Our target is a Nudix hydrolase domain-containing protein from Streptomycetaceae, a member of a family best known for cleaving nucleoside diphosphates linked to other groups. The binder is a minibinder of 66 residues. Every structure here, and every verdict on binding, is computed and has not been tested by experiment.

The target sequence: MTGAGGERPRTEHGERAAPGRAPGDGQQVAPGDGQQVAAGHGERPAAAARTVRAAGCVLWRRAPGTGSLEICLVHRPKYDDWSHPKGKLKRAEEPLAAALREVEEETGHRCAPGPRLSDSHYVADGRPKVVHYWAAEETGGRFVPNAEVDRVCWMSPEAARARLTRSRDRLLVDEFLALPRHA
The starting binder: SEEEKLKKEIKETLKKLKKAVKKAKDKGIGVIEEYVKEEAEAAKSLDPRSKLSFLRSFLKQVESFA

In silico complex, binder last:
């Protein structure tokens, strides 16, 4: 009995926590590309802050029974928000591999990758961040709450768009709906 | 100076970003304006080199909708 990944009850309304807008410049210990700038202390040219790299998916399915198109969102208690499943790349990890791994880790669902979607670029905790995204079709598994995510919810794309906390995440729903999967 | 060059490049990139946002809005991607406004404000927290690098990457993303 695999594959009953669609039997998540609709979850309670997730309230958006105060945004995690980071204060000013990054921390004193700039990881900065501490590459071979051999200048002495205080004489080094300023380096750009390292961009945090992450990857994730618009995770979708055809609902069991109805065949309706659904998107899976995750709720993170740390931020009290709803978002697409995503997480940071591990060292030397390819972005697509990271996206698929993070989907399974956060939602318990396996998925088959589909078209690439736009990257999201934003600033978090005083550092620039880029998240690489794909559309991905759920293929099995089930949610088990974990340290990062306490709830998931499968819902129509329209409901997902309304539930998502951030405009950058709503943009991904619009891109997903524009894909030619139905042609 | 290097600082003046960075400020000029940031200003030019912001101009290009405004144009790209208008094009994307005209194509019906209305959420793009809210997204760009949010992240341009957040980018004020970055040092000038990081800000320029971020805005250039962001511009490429927004232009892909045009």
């Amino acid at each position: 009995m695999t594959g009953a990944g669609g039997e998540r009850p609709r979850t309670e309304h997730g309230e958006r926590a105060a945004p995690g807008r980071a204060p000013g410049d990054g921390q004193q210990v700039a990881p900065g590309d501490g590459q071979q700038v051999a200048a002495g202390h205080g004489e080094r040219p300023a380096a750009a802050a390292r961009t945090v790299r992450a990857a994730g998916c618009v995770l979708w399915r055809r609902a069991p029974g109805t065949g309706s198109l659904e998107i899976c969102l995750v709720h993170r208690p740390k931020y009290d928000d709803w978002s697409h499943p995503k997480g940071k790349l591990k060292r030397a990890e390819e972005p697509l591999a990271a996206a698929l791994r993070e989907v399974e880790e956060e939602t318990g669902h396996r998925c088959a990758p589909g078209p690439r979607l736009s990257d999201s670029h934003y600033v978090a905790d005083g550092r620039p961040k880029v998240v690489h995204y794909w559309a991905a079709e759920e293929t099995g598994g089930r949610f088990v709450p974990n340290a990062e995510v306490d709830r998931v919810c499968w819902m129509s794309p329209e409901a997902a768009r309304a539930r998502l906390t951030r405009s950058r995440d709503r943009l991904l729903v619009d891109e997903f709906l524009a894909l030619p999967r139905h042609a | 100076s290097e600082e003046e060059k960075l400020k000029k490049e940031i200003k030019e990139t912001l101009k290009k970003l405004k144009k790209a946002v208008k094009k994307a809005k005209d194509k019906g991607i209305g959420v793009i304006e809210e997204y760009v406004k949010e992240e341009a404000e957040a980018a004020k927290s970055l040092d000038p080199r990081s800000k320029l690098s971020f805005l250039r990457s962001f511009l490429k993303q927004v232009e892909s909708f045009a």

Let me show you how the starting design sits. Its first helix stays away from the target, while helices 2 and 3 do the touching. On helix 2, V31 and Y35 lie against L171 of a target helix. E34 and E39 form salt bridges with the target's R170 and R168, and E38 hydrogen-bonds to S167. Further along, A42 and the loop residue L46 rest on V123, a strand residue. From helix 3, F54 covers the target's H121, Y122, V123 and P128, Q61 reaches the backbone of D119, and F65 meets L171 and E175. R49 and S50 sit by a target loop of alanines, A46 to A49.

Each variant is compared with the parent, meaning the design with the strongest predicted binding up to that point.

We begin on helix 3, with F to Y at position 54. This mutation is predicted to weaken binding by a wide margin, so the starting design stays the parent. In the parent, F54 packs against H121, Y122, V123 and P128 of the target. With Y54, the model can't settle on a reliable way of docking. Tyrosine keeps the ring but adds a polar hydroxyl, which probably fits poorly in a spot that a plain greasy ring fills well.

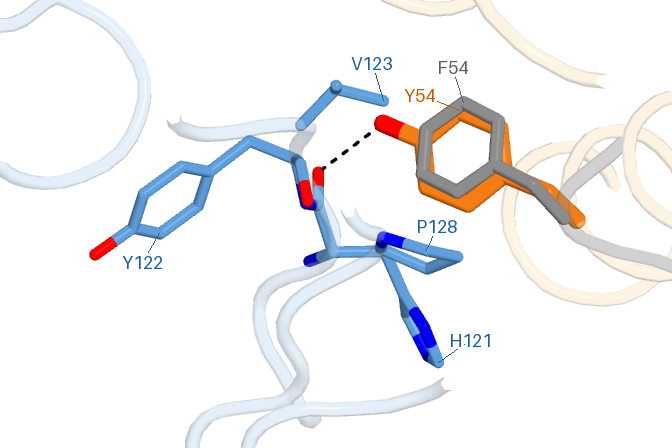
F54Y in close-up, with the old side chain in gray, the new one in orange and the target's H121, Y122, V123 and P128 in blue. Throughout, dashed lines are the polar contacts of just the one model drawn; the text goes by what most predictions agree on, which may be fewer bonds.

Next comes the loop between helices 2 and 3, and L to A at position 46. This variant, too, is predicted to bind far more weakly, and the parent is unchanged. L46 lies against the target's V123 and R127. Alanine is much smaller, and the computed complex loses its definition. The likely reason is lost greasy surface over V123.

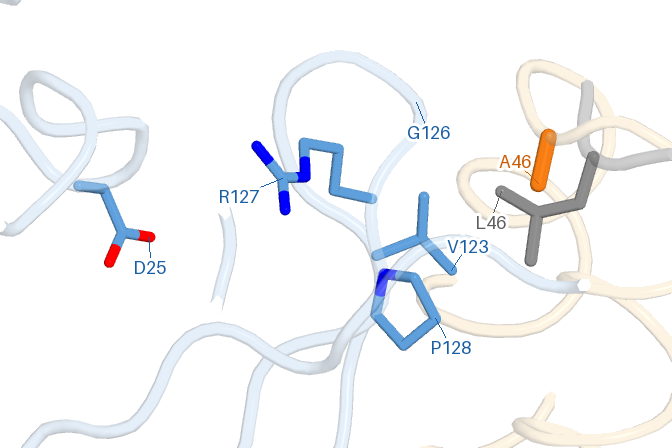
L46A in close-up, with the target's D25, V123, G126, R127 and P128.

Back at position 54, the mutation is now F to M. It is predicted to weaken binding, though not as drastically as tyrosine does, and we keep the parent. Methionine is greasy and roughly as long as phenylalanine, but it has no ring. Again no dependable placement emerges, which hints that the flat aromatic face matters to H121, Y122, V123 and P128, and not just the greasiness.

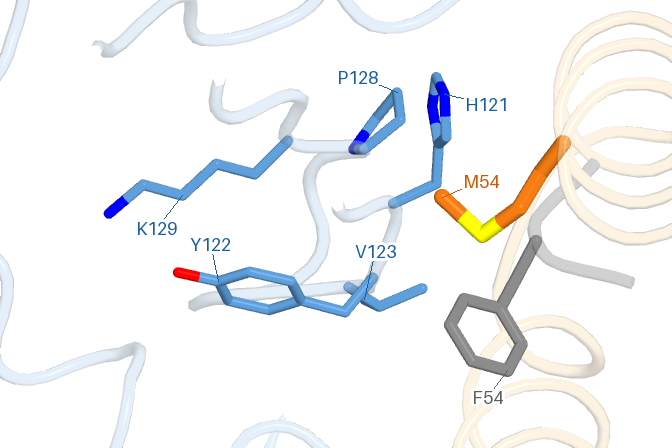
F54M in close-up, with the target's H121, Y122, V123, P128 and K129.

The following variant has A to G at position 43, on helix 2. Binding is predicted to weaken, and the parent stands. A43 only grazes the target's V123, so there is little direct contact to lose, yet the docked position becomes uncertain. Glycine makes helices more flexible, and a looser helix 2 may be the cause.

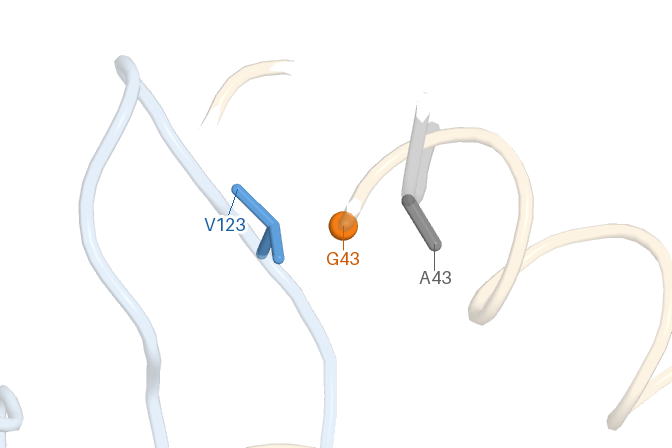
A43G in close-up, with the target's V123.

In the loop again, D to V at position 47. The prediction is weaker binding, so this mutation is dropped. D47 sits at the edge of the alanine loop, lightly touching A47 and A49 of the target. V47 has no lasting contact there. Elsewhere S50 loses its packing on A48, while F58 gains some on H121. It seems that trading a charged side chain for a greasy one buys nothing when the new one finds no partner.

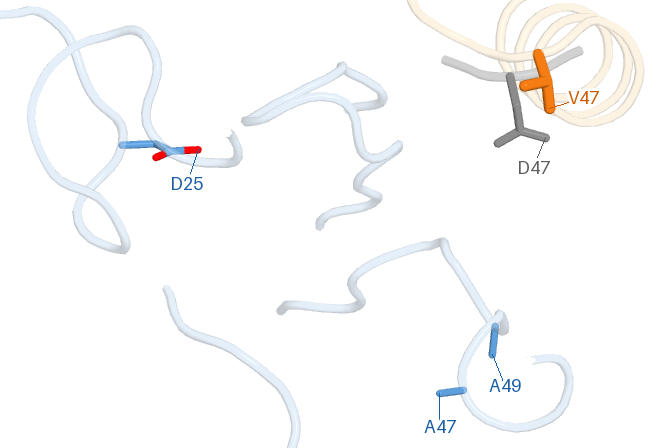
D47V in close-up, with the target's D25, A47 and A49.

Now E to A at position 38, in the middle of helix 2. The predicted loss of binding is large, and the parent carries on. E38 hydrogen-bonds to the target's S167. Alanine can't make that bond with its side chain, and the variant has no trustworthy docked position. The missing hydrogen bond is the plainest explanation.

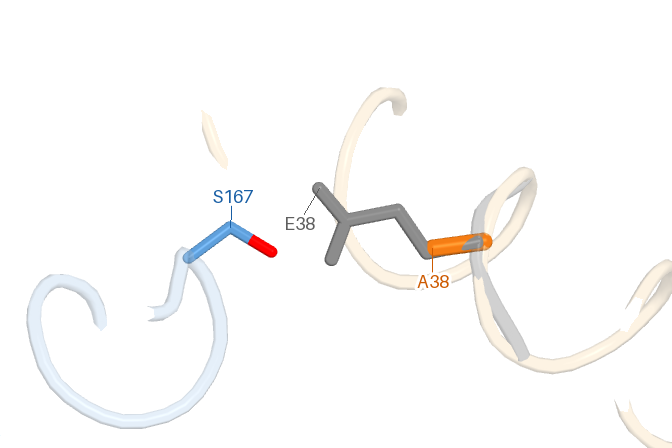
E38A in close-up, the variant laid onto the earlier design's pose, with the target's S167.

On helix 3, the next mutation is S to D at position 57. This one is predicted to strengthen binding, and it becomes the new parent. The local change is small: S57 brushes the target's H121, and so does D57. Further down the helix, F65 now packs against S118. A negative charge near a histidine may be mildly favorable, but the contacts alone don't account for the gain.

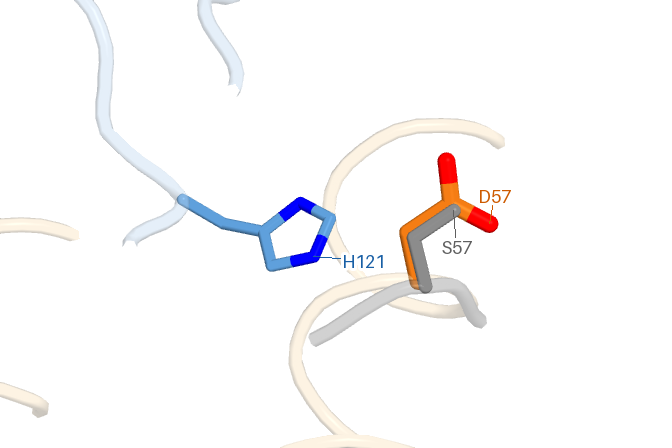
S57D in close-up, with the target's H121.

With D57 in place, position 54 changes from F to L. Binding is predicted to weaken severely, and the D57 parent holds. Leucine is greasy but smaller than phenylalanine, and it has no ring. The patch of H121, Y122, V123 and P128 loses its cover, and the modelled docking becomes unreliable. Greasiness alone again appears to fall short.

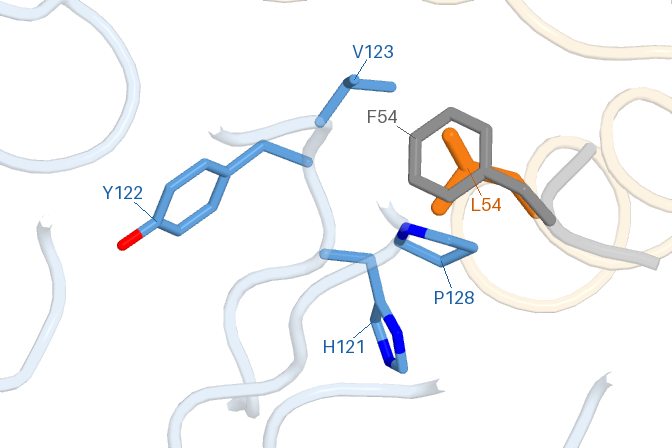
F54L in close-up, with the target's H121, Y122, V123 and P128.

Helix 2 is next, with Y to Q at position 35. The variant is predicted to bind far more weakly, so the parent is kept. Y35 does several jobs: its side chain hydrogen-bonds to the backbone of H121 and packs on R168 and L171, while its own backbone hydrogen-bonds to S167. Glutamine is polar but has no aromatic ring to lay over L171, and the model loses its grip on the pose. The lost ring is a reasonable suspect.

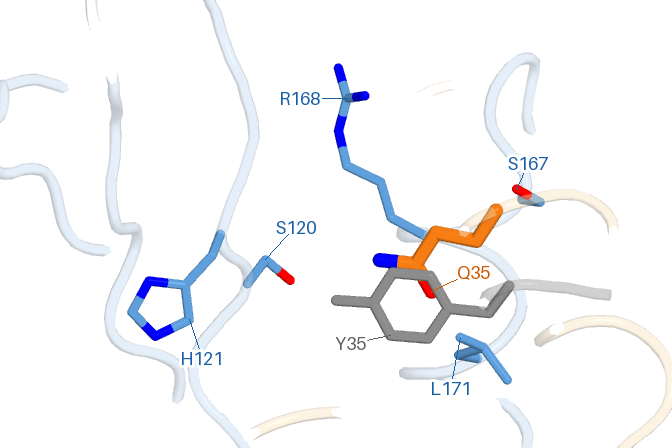
Y35Q in close-up, with the target's S120, H121, S167, R168 and L171.

One turn or so beyond E38 and E39, A changes to K at position 42. The prediction is weaker binding, and the parent survives. This is instructive, because the new side chain does make contacts. K42 still packs on V123 and adds a hydrogen bond to its backbone. But it also brings a positive charge close to the target's R168, and that repulsion may outweigh the new bond. Elsewhere D57 moves onto H121, and F65 gives up S118.

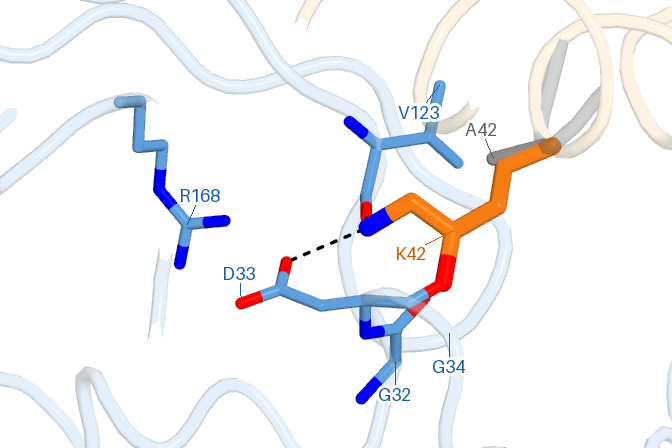
A42K in close-up, the old binder laid onto the new pose, with the target's G32, D33, G34, V123 and R168.

Position 54 once more, this time F to I. Binding is predicted to drop sharply, and the parent remains. Isoleucine is greasy, branched and ringless, and the docked arrangement is no longer clear. The inference is the same as for leucine: this side chain is too small, and not flat enough, to replace the ring.

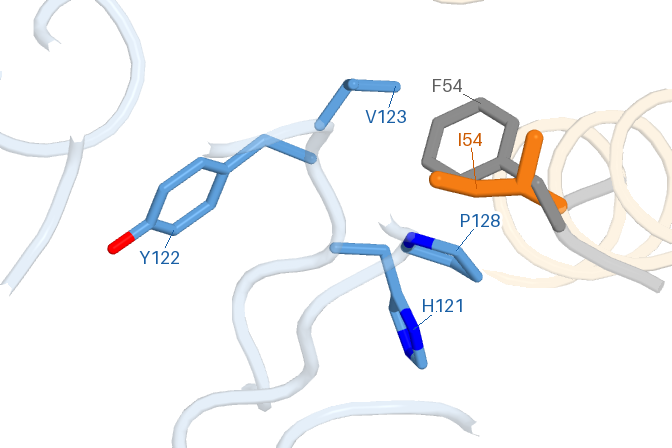
F54I in close-up, with the target's H121, Y122, V123 and P128.

Near the start of helix 2, the mutation is V to P at position 31. It is predicted to weaken binding, and the parent stays. P31 keeps V31's contacts with S167 and L171 and even adds R170, while R49 picks up A48. What goes missing is Y35's packing on L171. Proline is rigid and can disturb a helix, so a small shift of helix 2 could be what costs Y35 its contact.

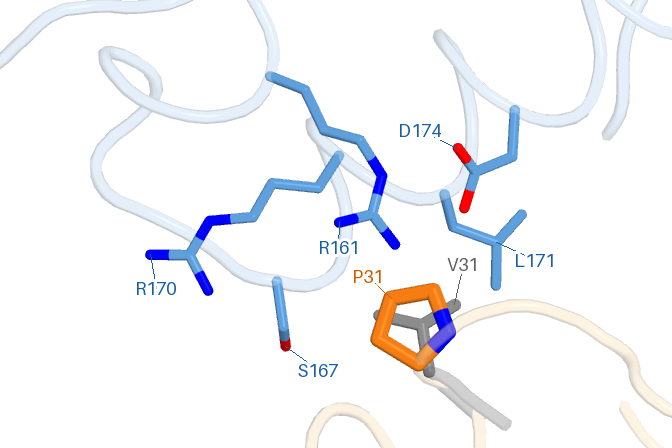
V31P in close-up, the old binder laid onto the new pose, with the target's R161, S167, R170, L171 and D174.

At the start of helix 3, R goes to Q at position 49. Predicted binding is essentially unchanged, and the parent is retained. In this parent R49 only skims A46 and A48 of the alanine loop, and Q49 holds on to nothing there. A side chain that contributes so little can apparently be swapped without much consequence.

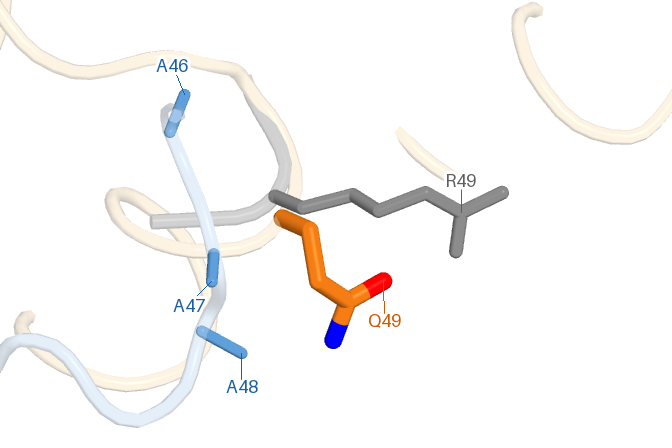
R49Q in close-up, with the target's A46, A47 and A48.

Two residues on, K becomes Q at position 51. This mutation is predicted to strengthen binding, and the parent now carries both D57 and Q51. Neither K51 nor Q51 has a lasting contact with the target. Other residues do gain some: L46 on P128, R49 on A48 and F58 on H121. Why a change away from the interface should bring this about is not something the contacts can tell us.

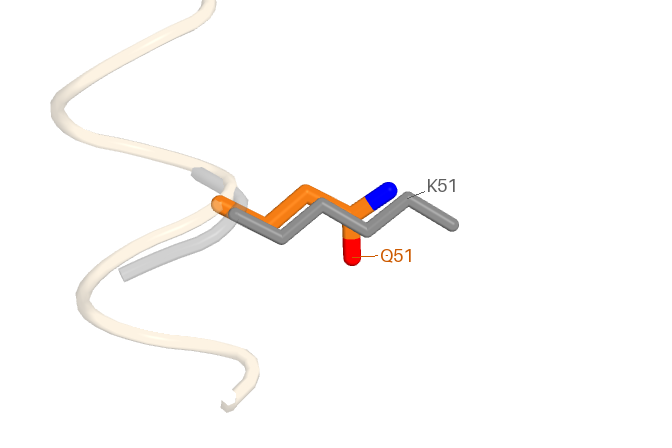
K51Q in close-up, with no target residue near enough to be drawn.

F to I at position 54 returns, now on the Q51 parent. The predicted weakening is again large, and the parent is unchanged. This time there is a pose to read. I54 still packs on H121 and Y122 but no longer reaches V123 and P128. Around it, E39 loses its hydrogen bond to the backbone of V123, R49 its packing on A47 and Q61 its packing on H121, while D57 gains H121. Isoleucine's smaller size probably explains the shorter reach.

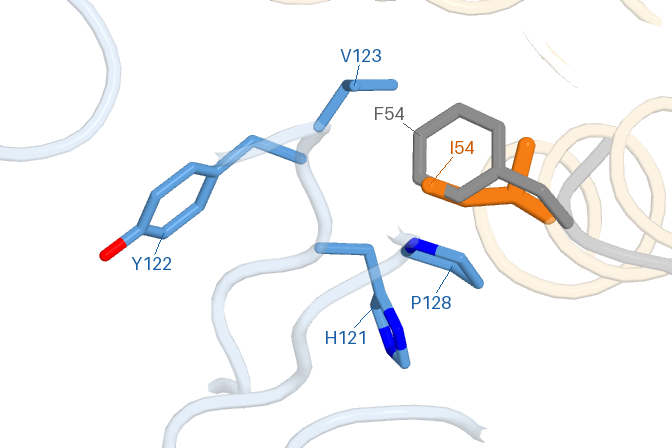
F54I on the newer parent in close-up, with the target's H121, Y122, V123 and P128.

Finally, F to L at position 58, one turn along from F54. The variant is predicted to strengthen binding and is carried forward. F58 packs on H121, and L58 merely grazes it. R49 also lets go of the alanine loop, including a hydrogen bond to the backbone of A46. In return, I32 reaches L171 and D57 packs on H121. Perhaps the smaller leucine gives its neighbors room to settle, though the contact changes point both ways.

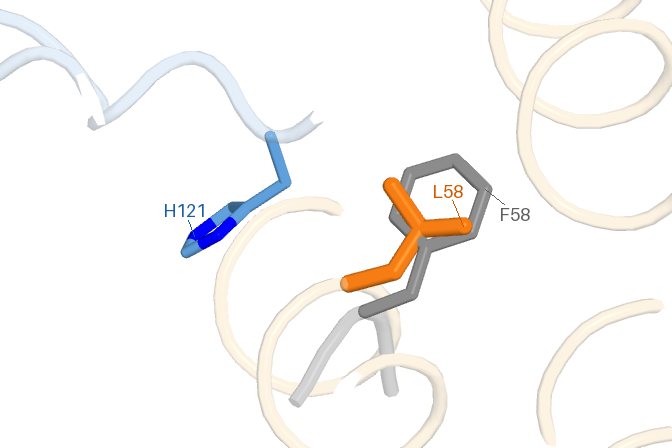
F58L in close-up, with the target's H121.

That last variant is the overall best, with S57D, K51Q and F58L together. It is predicted to bind far more strongly than the starting design.

The final binder: SEEEKLKKEIKETLKKLKKAVKKAKDKGIGVIEEYVKEEAEAAKSLDPRSQLSFLRDLLKQVESFA

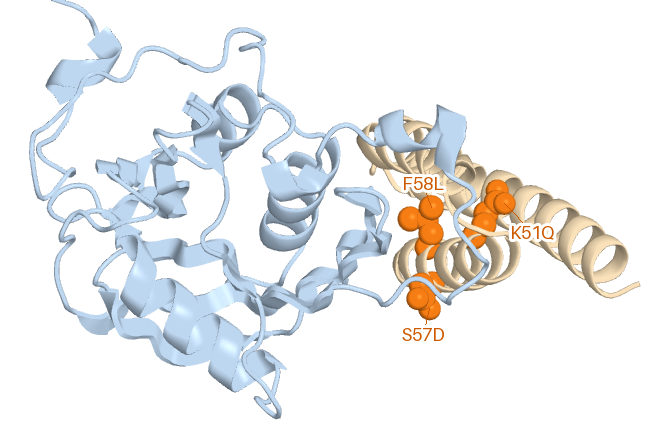
The whole final complex, with the target in pale blue, the binder in pale orange, and the side chains that differ from the start as orange spheres.

So what does this target want from a binder, as far as the predictions go? Above all, a phenylalanine at position 54, over H121, Y122 and V123. Tyrosine, methionine, leucine and isoleucine are all predicted to be worse there, so the site favors a ring without a hydroxyl. Beside it, position 46 favors a greasy side chain of leucine's size, and alanine is too little.

Along the target helix from S167 to E175, the predictions favor tyrosine at 35 over glutamine, and glutamate at 38, which can hydrogen-bond to S167, over alanine. E34 and E39 face arginines, so acids make sense there, although neither was varied. The same arginines argue for avoiding extra positive charge: lysine at 42 does worse than a small alanine. Helix 2 also seems to prefer valine to proline at 31 and alanine to glycine at 43, and the loop prefers aspartate to valine at 47.

Position 49 looks tolerant, since glutamine does about as well as arginine. Aspartate at 57, glutamine at 51 and leucine at 58 are each favored in the background where they were tried, but their contacts explain little of the benefit. Treat those three as useful observations about this design, and the greasy ring at 54 as the firmest lesson.